# Minibinder mutations against a Paracoccaceae Single Cache domain 2-containing protein

Target sequence: MRAPHLTAFIVATAATVSPVAAPATDATAGDFGTRAEAVTLAEALMDRIDREGLQAGIDAVFDRAGPYAATRLGVNLFAGPVLIADNREPEMVAAPFDRTPDMTGEPAWPRIVEALGKGTDAELTWYHYDTQAPYDYRCVVRGASSIDALVMICR

Starting minibinder: MRRAEIAARRFIFDAVRSFFRDGSDESAEELYERIADYLAERFGPEEQEYLAEFAEDMMDAFEALR

Computed backbone of the complex, before any changes:
């Protein structure tokens, strides 16, 4: 009839595990913004490209007065596997992602294409924009059905 | 990737993008000649071939999405 020490053990164990275990809400947010924010910006950029062409999409990503300068999210535009706009790392423009590994050492492009086809996020490991430490980005991927342009927005 | 190759891809991208901007007066033939000259000065035949292919891929993308 003595379970008090078992109760105390259970309470301490439960308190330390449950609140800290990766809750589902962590999967929807990253250090740079939310998935919902990334979806909104990605769909707006694809709509811009579909209406006004590829040059307009590139200009929108680099417009210092526009929403892609205002967001902390990493905004990437691709023509085929080639990066053609990047709001956070513009020096990466012209990189062929079918030949460029992320920090895991594996090519990034197959994962991006898989995410597009499955309607899931792409997962890439790269330098954190603020700390420069390795960081696991989760990226919304969108593509137009009528063109070879692809938007990836990473949180 | 080699530093020279990264620079060449950036040069080609910038050249093609500029060709499709409003007010460009360069012909496609002049653009391809300028790219070919850049590549011939810096690379052997194998690199010239796949970098010229990259240039055509960029031209096709900008044309299709005009």

The target is a Single Cache domain 2-containing protein from Paracoccaceae, or possibly one domain of it. Its site includes a helix bearing Leu54, Gln55, Ile58 and Asp59, strand residues Ala79, Val82 and Ile84, a stretch from Glu91 to Arg99, and a patch around Asp148.

The starting binder uses its first and third helices. Its Arg10 and Phe13 lie against target Val93, while Arg17 and Arg21 form salt bridges with target Asp59. Binder Phe54 and Met58 rest on target Val82, and Phe62 and Leu65 on target Leu54.

All structures and binding changes here are computed by a structure prediction model, not measured. Each candidate is compared with its parent, the best design up to that point.

## Arg10 to Val and Phe62 to Asp

Following Arg10 to Val and Phe62 to Asp, the binder is predicted to bind far less tightly, and the starting design remains the parent.

The model cannot place this candidate reliably. Valine cannot reproduce the Arg10 side-chain hydrogen bond to the backbone of target Pro90, and aspartate brings a charge where Phe62 covers target Leu54 and Ile58. Either change could be responsible.

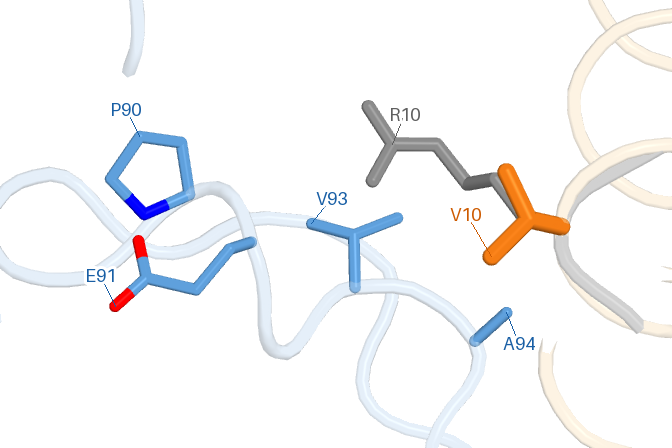
Arg10 to Val, overlaid on the parent's pose near target Pro90, Glu91 and Val93, with the old side chain gray, the new one orange and target residues blue. Here and below, any dashes link polar atoms that lie close in one sampled model; the description keeps to bonds found in a majority of the models.

## Arg10 to Gln and Phe13 to Leu

For Arg10 to Gln with Phe13 to Leu, the predicted outcome is a gain of affinity. This candidate becomes the parent.

Both positions are on the first helix. In place of arginine's bond to target Pro90, Gln10 hydrogen-bonds to the backbone of target Glu91 and Val93, a natural role for an amide that both donates and accepts. Leu13 keeps the contact with target Ile84 and exchanges Val93 for Ala94. The share of each mutation is unknown.

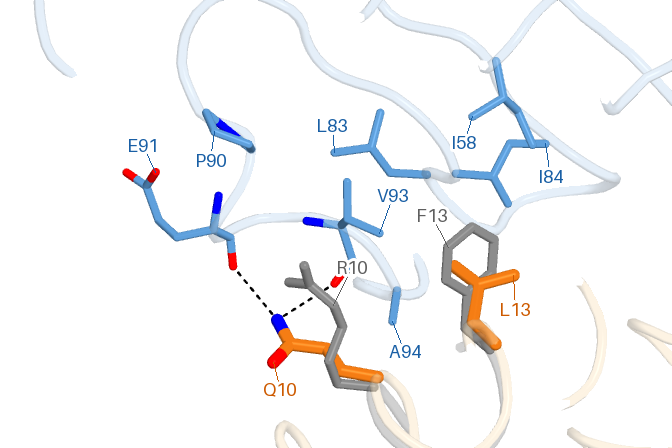
Arg10 to Gln and Phe13 to Leu, with target Ile84, Glu91, Val93 and Ala94.

## Ile6 to Leu and Ala64 to Arg

Once Ile6 to Leu and Ala64 to Arg are introduced, the modelled interaction strengthens greatly. Both are carried forward.

Neither old residue has a consistent contact with the target. Leu6, which branches farther from the backbone than isoleucine, settles on target Ala94 and Ala95. Near the end of the third helix, Arg64 reaches target Asp148 to form a salt bridge. Binder Glu5 also pairs with target Arg99, so the gain plausibly comes from extending both ends of the interface.

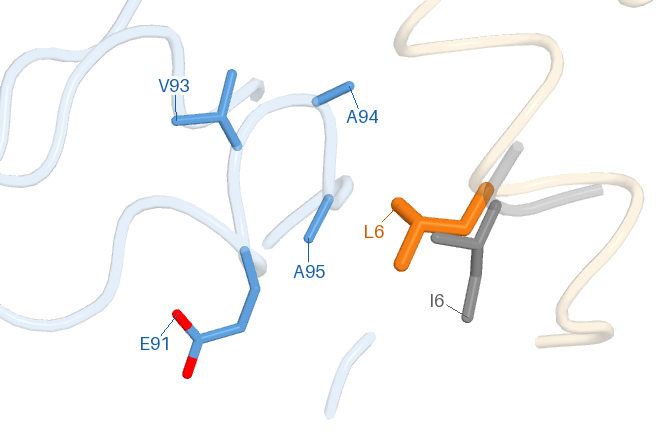
Ile6 to Leu, beside target Ala94 and Ala95.

## Ala61 to Ile and Arg66 to Gln

The computed effect of Ala61 to Ile with Arg66 to Gln is favorable for binding, and this candidate takes over as parent.

Ala61 only grazes target Leu54 and Ala79, whereas the larger isoleucine fits against Ala79 and Asp148. Binder Met58 now reaches target Ala79 too. The terminal residue 66 stays marginal, near target Gly53. The contacts suggest that filling space at 61 matters more, though it is not tested alone.

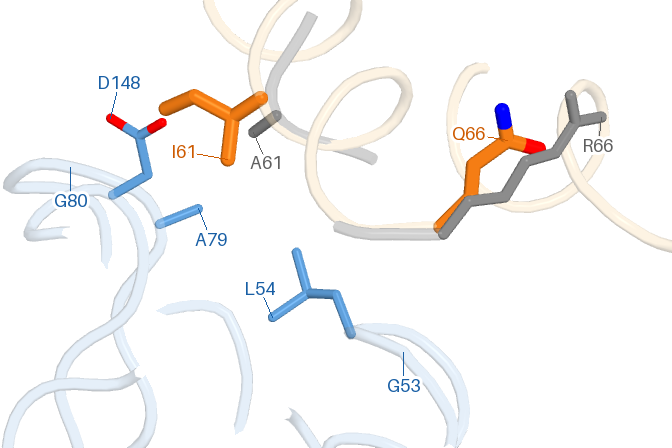
Ala61 to Ile and Arg66 to Gln, with target Gly53, Leu54, Ala79 and Asp148.

## Met58 to Val and Leu65 to Tyr

After Met58 to Val and Leu65 to Tyr, binding is expected to be much weaker. The parent is kept.

Binder Met58 spans target Ala79 and Val82, and the shorter valine holds neither. Tyr65 still touches target Leu54, but lacks Leu65's backbone hydrogen bond to it and its packing on target Asp148 and Ala149. The third helix thus loosens at both mutated positions.

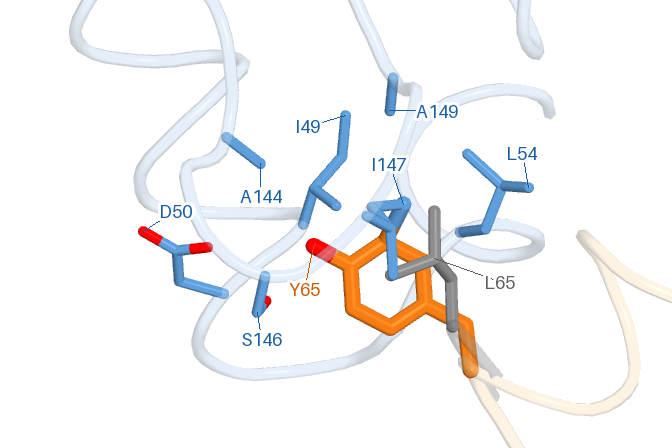
Leu65 to Tyr, near target Leu54, Ser146 and Ala149.

## Tyr50 to Glu and Leu65 to Tyr

For Tyr50 to Glu with Leu65 to Tyr, the prediction is essentially no change in affinity, so neither is adopted.

Tyr50 merely brushes target Arg99, and Glu50 finds no stable partner. This time Tyr65 preserves leucine's contacts and adds hydrogen bonds to target Ser146, while binder Ile61 loses target Asp148. Tyrosine can therefore fit at 65, which points to Met58 to Val as the likelier problem in the previous candidate.

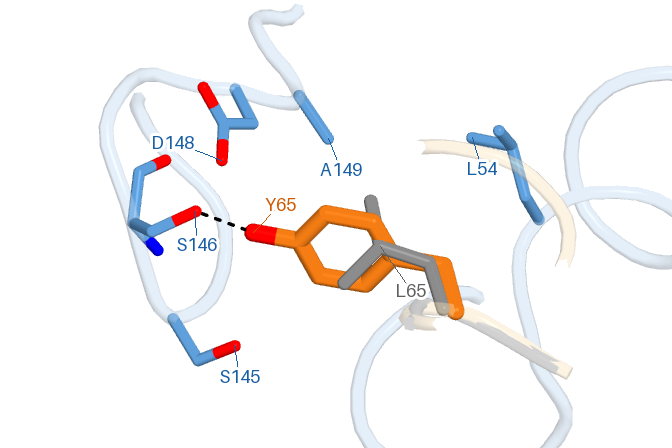
Leu65 to Tyr, with target Leu54, Ser146, Asp148 and Ala149.

## Tyr50 to Glu and Phe62 to Leu

With Tyr50 to Glu and Phe62 to Leu in place, the predicted interaction weakens. The parent stands.

Glu50 forms a salt bridge with target Arg99, and binder Leu65 picks up target Ala79. However, the Phe62 ring covers target Leu54, Gln55 and Ile58, while leucine only skims Leu54 and Ala79. Binder Arg17 also loses its bridge to target Asp59 and part of its hold on Gln55. The ring probably helps seat the binder against this target helix.

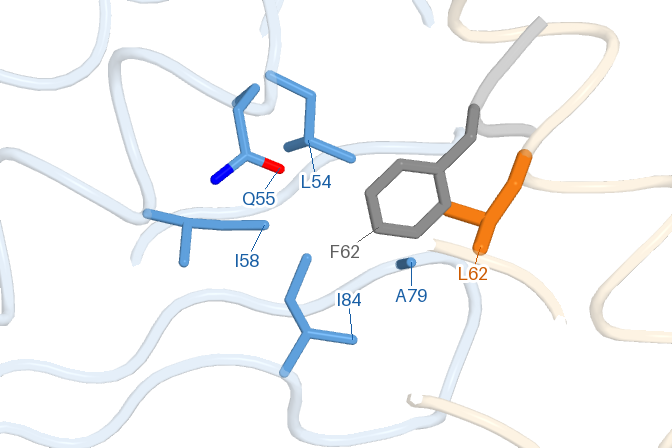
Phe62 to Leu, facing target Leu54, Gln55, Ile58 and Ala79.

## Phe20 to Val and Tyr50 to Glu

Phe20 to Val with Tyr50 to Glu is computed to be about neutral for binding, and the parent is unchanged.

Binder residue 20 makes only glancing contact with target Gln55 in either form. Glu50 again pairs with target Arg99 without evident benefit, perhaps because water competes for charges at the rim. Having appeared in two neutral candidates, Glu50 is an unlikely cause of the loss seen with Leu62.

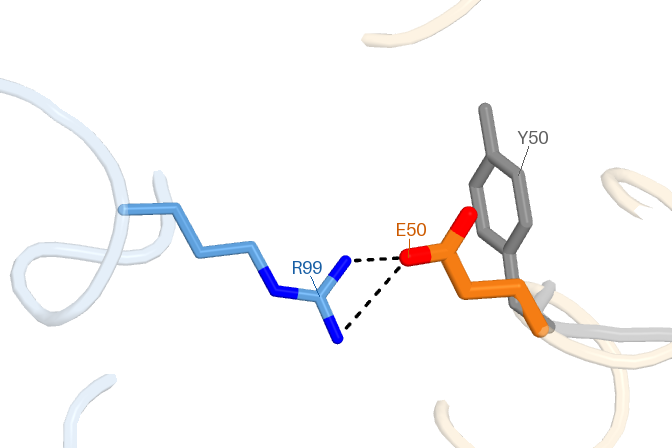
Tyr50 to Glu, beside target Arg99.

## Arg21 to Gln and Met58 to Lys

Following Arg21 to Gln and Met58 to Lys, the binder is expected to hold the target far less tightly. Both are dropped.

No dependable pose emerges, so any explanation rests on the parent. Neutral glutamine cannot replace the salt bridge from Arg21, in a binder loop, to target Asp59. Lysine is roughly methionine's length but would bring a charge to nonpolar target Ala79 and Val82.

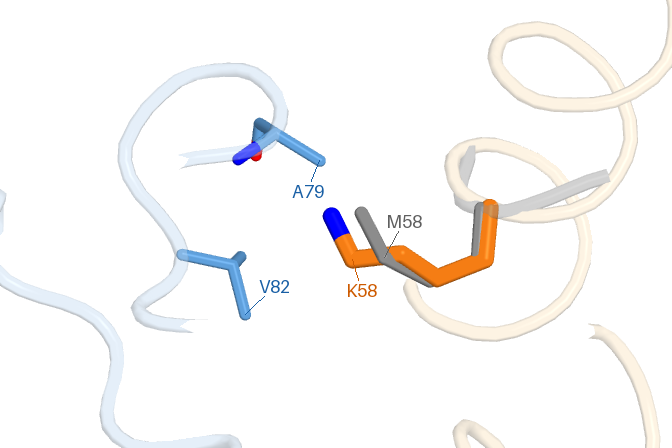
Met58 to Lys, overlaid on the parent's pose by target Ala79 and Val82.

## Tyr50 to Met and Leu65 to Ile

The predicted outcome of Tyr50 to Met with Leu65 to Ile is a loss of affinity, and the parent is retained.

Met50 has no lasting contact. Ile65 touches target Leu54 but gives up the backbone hydrogen bond and the packing on target Asp148 and Ala149. Binder Arg17, Met58 and Ile61 also lose some packing. Isoleucine's branch next to the backbone may seat the helix end poorly.

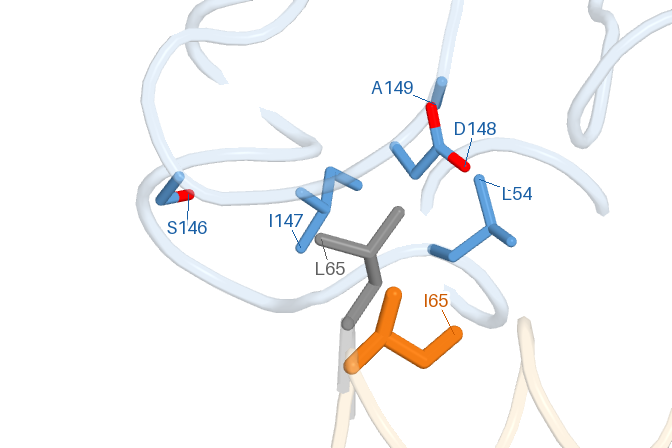
Leu65 to Ile, with target Leu54, Asp148 and Ala149.

## Met58 to Phe and Phe62 to Val

Once Met58 to Phe and Phe62 to Val are introduced, the modelled interaction weakens sharply. Neither is kept.

Binder Phe58 retains target Val82 and trades Ala79 for Ile84, which binder Leu13 no longer touches. Val62 falls out of steady contact with the target helix, and binder Leu6 and Arg17 lose contacts too. A ring at 58 does not appear to make up for removing the one at 62.

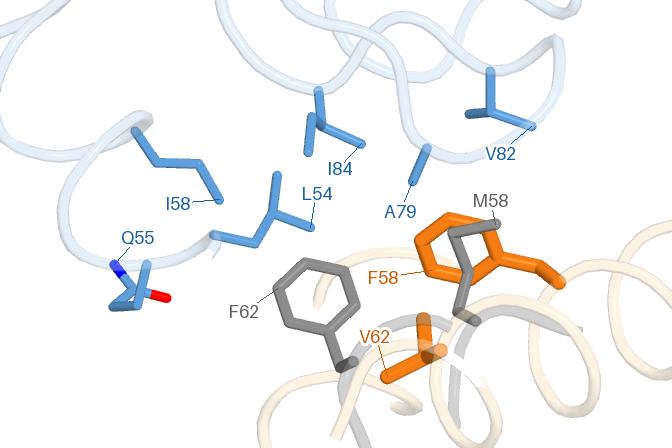
Met58 to Phe and Phe62 to Val, with target Leu54, Ile58, Val82 and Ile84.

## Met1 to Asp and Phe54 to Leu

The computed effect of Met1 to Asp with Phe54 to Leu is strongly unfavorable for binding. The parent stays.

Asp1 abandons methionine's packing on target Pro96. At binder position 54, leucine makes only light contact with target Val82, Ala94 and Arg99, where the ring sits firmly on Val82. Binder Arg9 gains target Ala94, but Leu6, Arg17 and Ile61 lose packing. Either lost nonpolar contact could contribute.

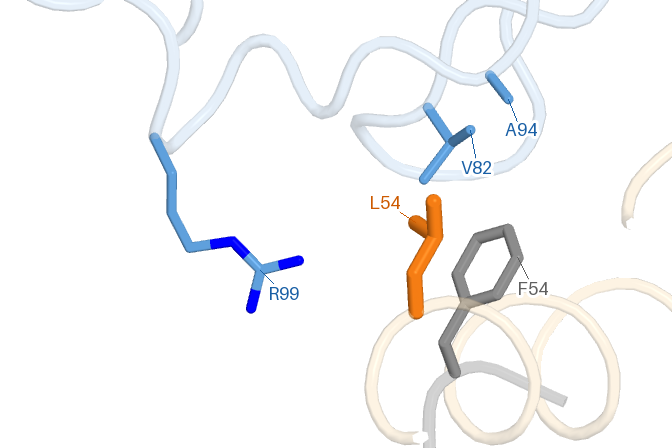
Phe54 to Leu, near target Val82, Ala94 and Arg99.

## Arg21 to Lys and Phe54 to Tyr

After Arg21 to Lys and Phe54 to Tyr, the binder is predicted to bind much less tightly. The candidate is set aside.

Lys21 keeps the charge but loses the bridge to target Asp59 and only grazes Gln55, suggesting that arginine's reach and geometry matter. Tyr54 still lies on target Val82, yet binder Met58 and Ile61 lose packing and Leu65 loses its backbone hydrogen bond. The contacts do not show which mutation causes this wider loosening.

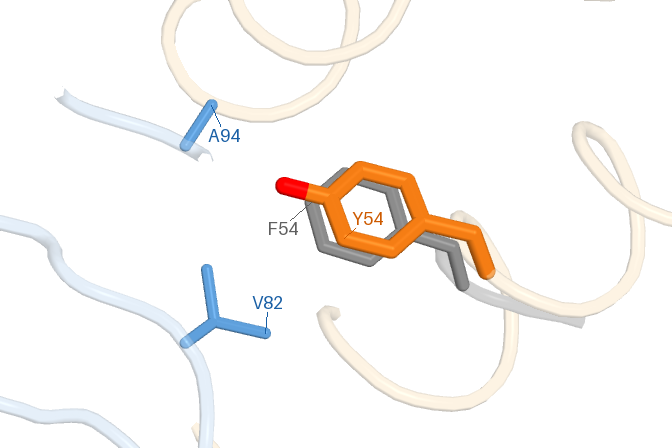
Phe54 to Tyr, with target Val82 and Ala94.

## Met58 to Trp and Leu65 to Gln

For Met58 to Trp with Leu65 to Gln, the predicted outcome is a large loss of affinity. The parent carries on.

Binder Trp58 covers target Ala79, Val82 and Ile84, but binder Ile61 loses its packing and Leu13 leaves target Ala94. Polar Gln65 hydrogen-bonds to the backbone of target Leu54 and shifts from Asp148 and Ala149 to Ile147. Tryptophan's bulk may displace its neighbors, although the glutamine could also be responsible.

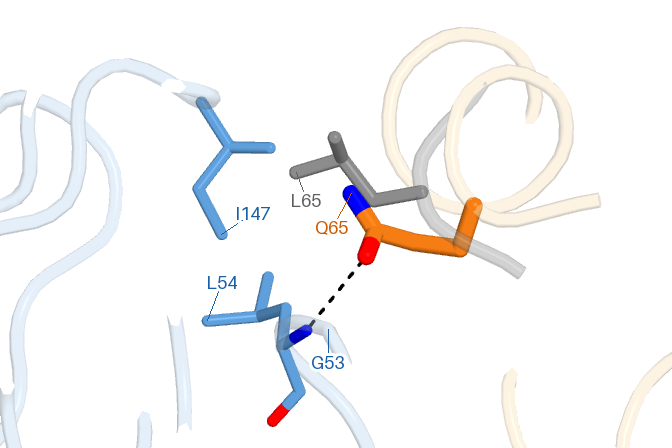
Leu65 to Gln, with the parent overlaid on the new pose near target Gly53, Leu54 and Ile147.

## Leu13 to Ala and Leu65 to Phe

With Leu13 to Ala and Leu65 to Phe, the computed interaction becomes far weaker, so both are discarded.

The binder's placement is too uncertain to assign contacts. Alanine is probably too short to cover target Ile84 and Ala94 as Leu13 does. Since tyrosine can fit at 65, the truncation at 13 is the stronger suspect, though Phe65 is not cleared.

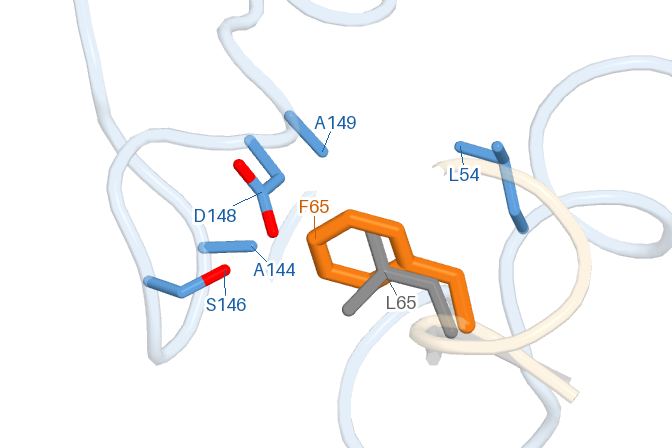
Leu65 to Phe, overlaid on the parent's pose near target Leu54, Asp148 and Ala149.

## Phe54 to Met and Phe62 to Leu

Phe54 to Met with Phe62 to Leu is predicted to be highly unfavorable for binding. The parent is unchanged.

This candidate has no trustworthy pose. It removes the rings that meet target Val82 and the helix around target Leu54. Leu62 accompanies a milder loss when paired with Glu50, so replacing binder Phe54 plausibly adds to the damage.

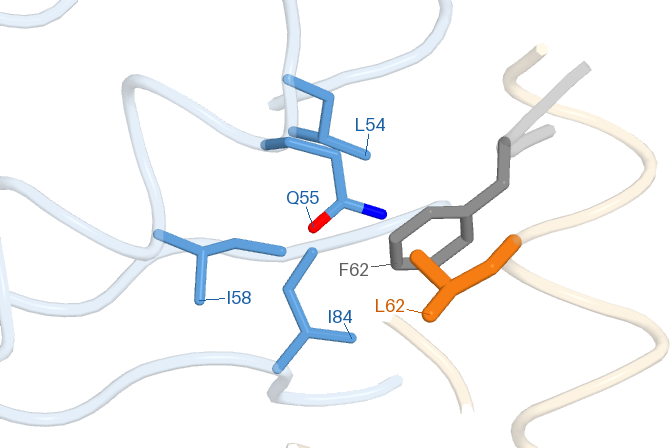
Phe62 to Leu, with target Leu54, Gln55, Ile58 and Ile84.

## Leu6 to Met and Gln10 to Asn

Following Leu6 to Met and Gln10 to Asn, binding is expected to be far less tight. Neither is adopted.

Met6 preserves the packing on target Ala94 and Ala95. Asn10, one carbon shorter than glutamine, bonds to the backbone of target Val93 but misses Glu91, and binder Arg17 loses its packing on target Gln55. Shorter reach may matter, but these small changes do not fully explain so large a drop.

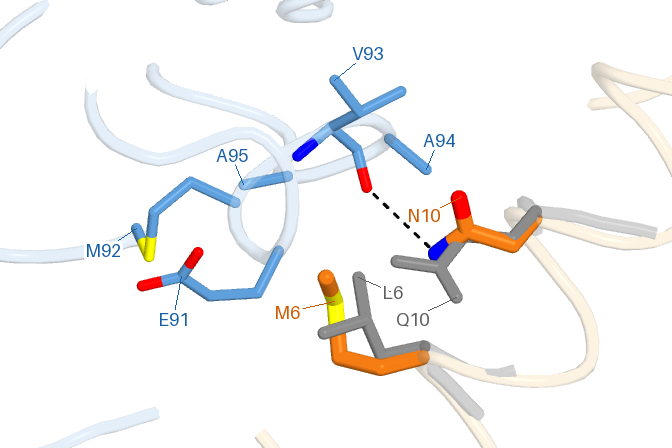
Leu6 to Met and Gln10 to Asn, with target Glu91, Val93, Ala94 and Ala95.

## Gln10 to Asn and Phe62 to Asp

For Gln10 to Asn with Phe62 to Asp, the predicted outcome is a steep loss of affinity, and the parent is kept.

The model settles on no reliable arrangement. Asn10 again shortens the amide facing the target backbone, while Asp62 would put a charge against nonpolar target Leu54 and Ile58. Both candidates carrying Asp62 lack a credible pose, though each has a second mutation.

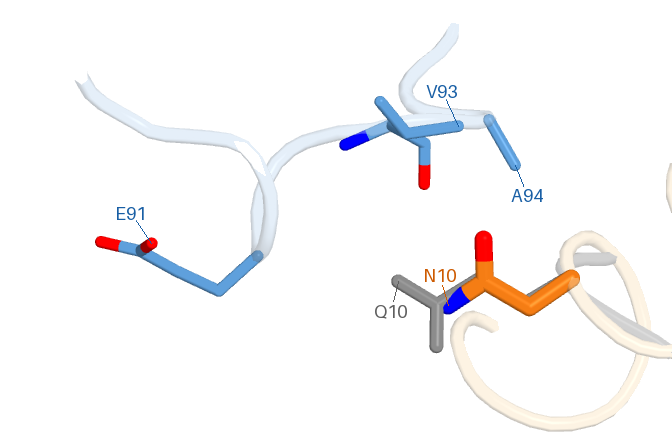
Gln10 to Asn, overlaid on the parent's pose by target Glu91, Val93 and Ala94.

## The resulting design

The best design overall is the Ala61 to Ile and Arg66 to Gln candidate, which also carries Leu6, Gln10, Leu13 and Arg64. It is predicted to bind far better than the start, with a confidently modelled interface.

Final sequence: MRRAELAARQFILDAVRSFFRDGSDESAEELYERIADYLAERFGPEEQEYLAEFAEDMMDIFERLQ

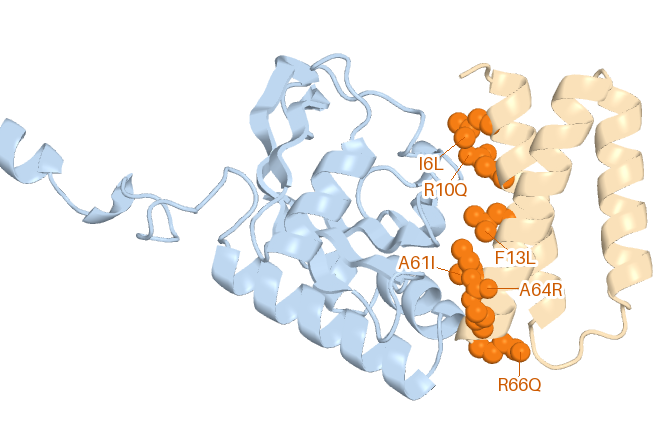
The final complex, with the target pale blue, the binder pale orange and side chains that differ from the start as orange spheres.

## What the target wants from a binder

Because mutations come in pairs, single-position preferences are inferences. On the binder's third helix, the predictions favor a nonpolar face: Phe54 on target Val82, flexible Met58 across target Ala79 and Val82, Ile61 against target Ala79, and Phe62 on the target helix. Leu65 holds target Leu54 through both packing and a backbone hydrogen bond, and tyrosine can be tolerated there.

On the first helix, they favor leucines at 6 and 13 around target Ala94, and a glutamine at 10 that reaches the backbone of target Glu91 and Val93. Complementary charges flank this core, with binder Arg17 and Arg21 at target Asp59, Arg64 at target Asp148, and Glu5 at target Arg99. Binder positions 20 and 50 appear to offer little.

The predictions disfavor charges at binder positions 58 and 62, shorter side chains at 10, 13 and 62, and either valine or bulky rings at 58. Even conservative replacements of Arg21 and Phe54 appear only in candidates predicted to bind far worse.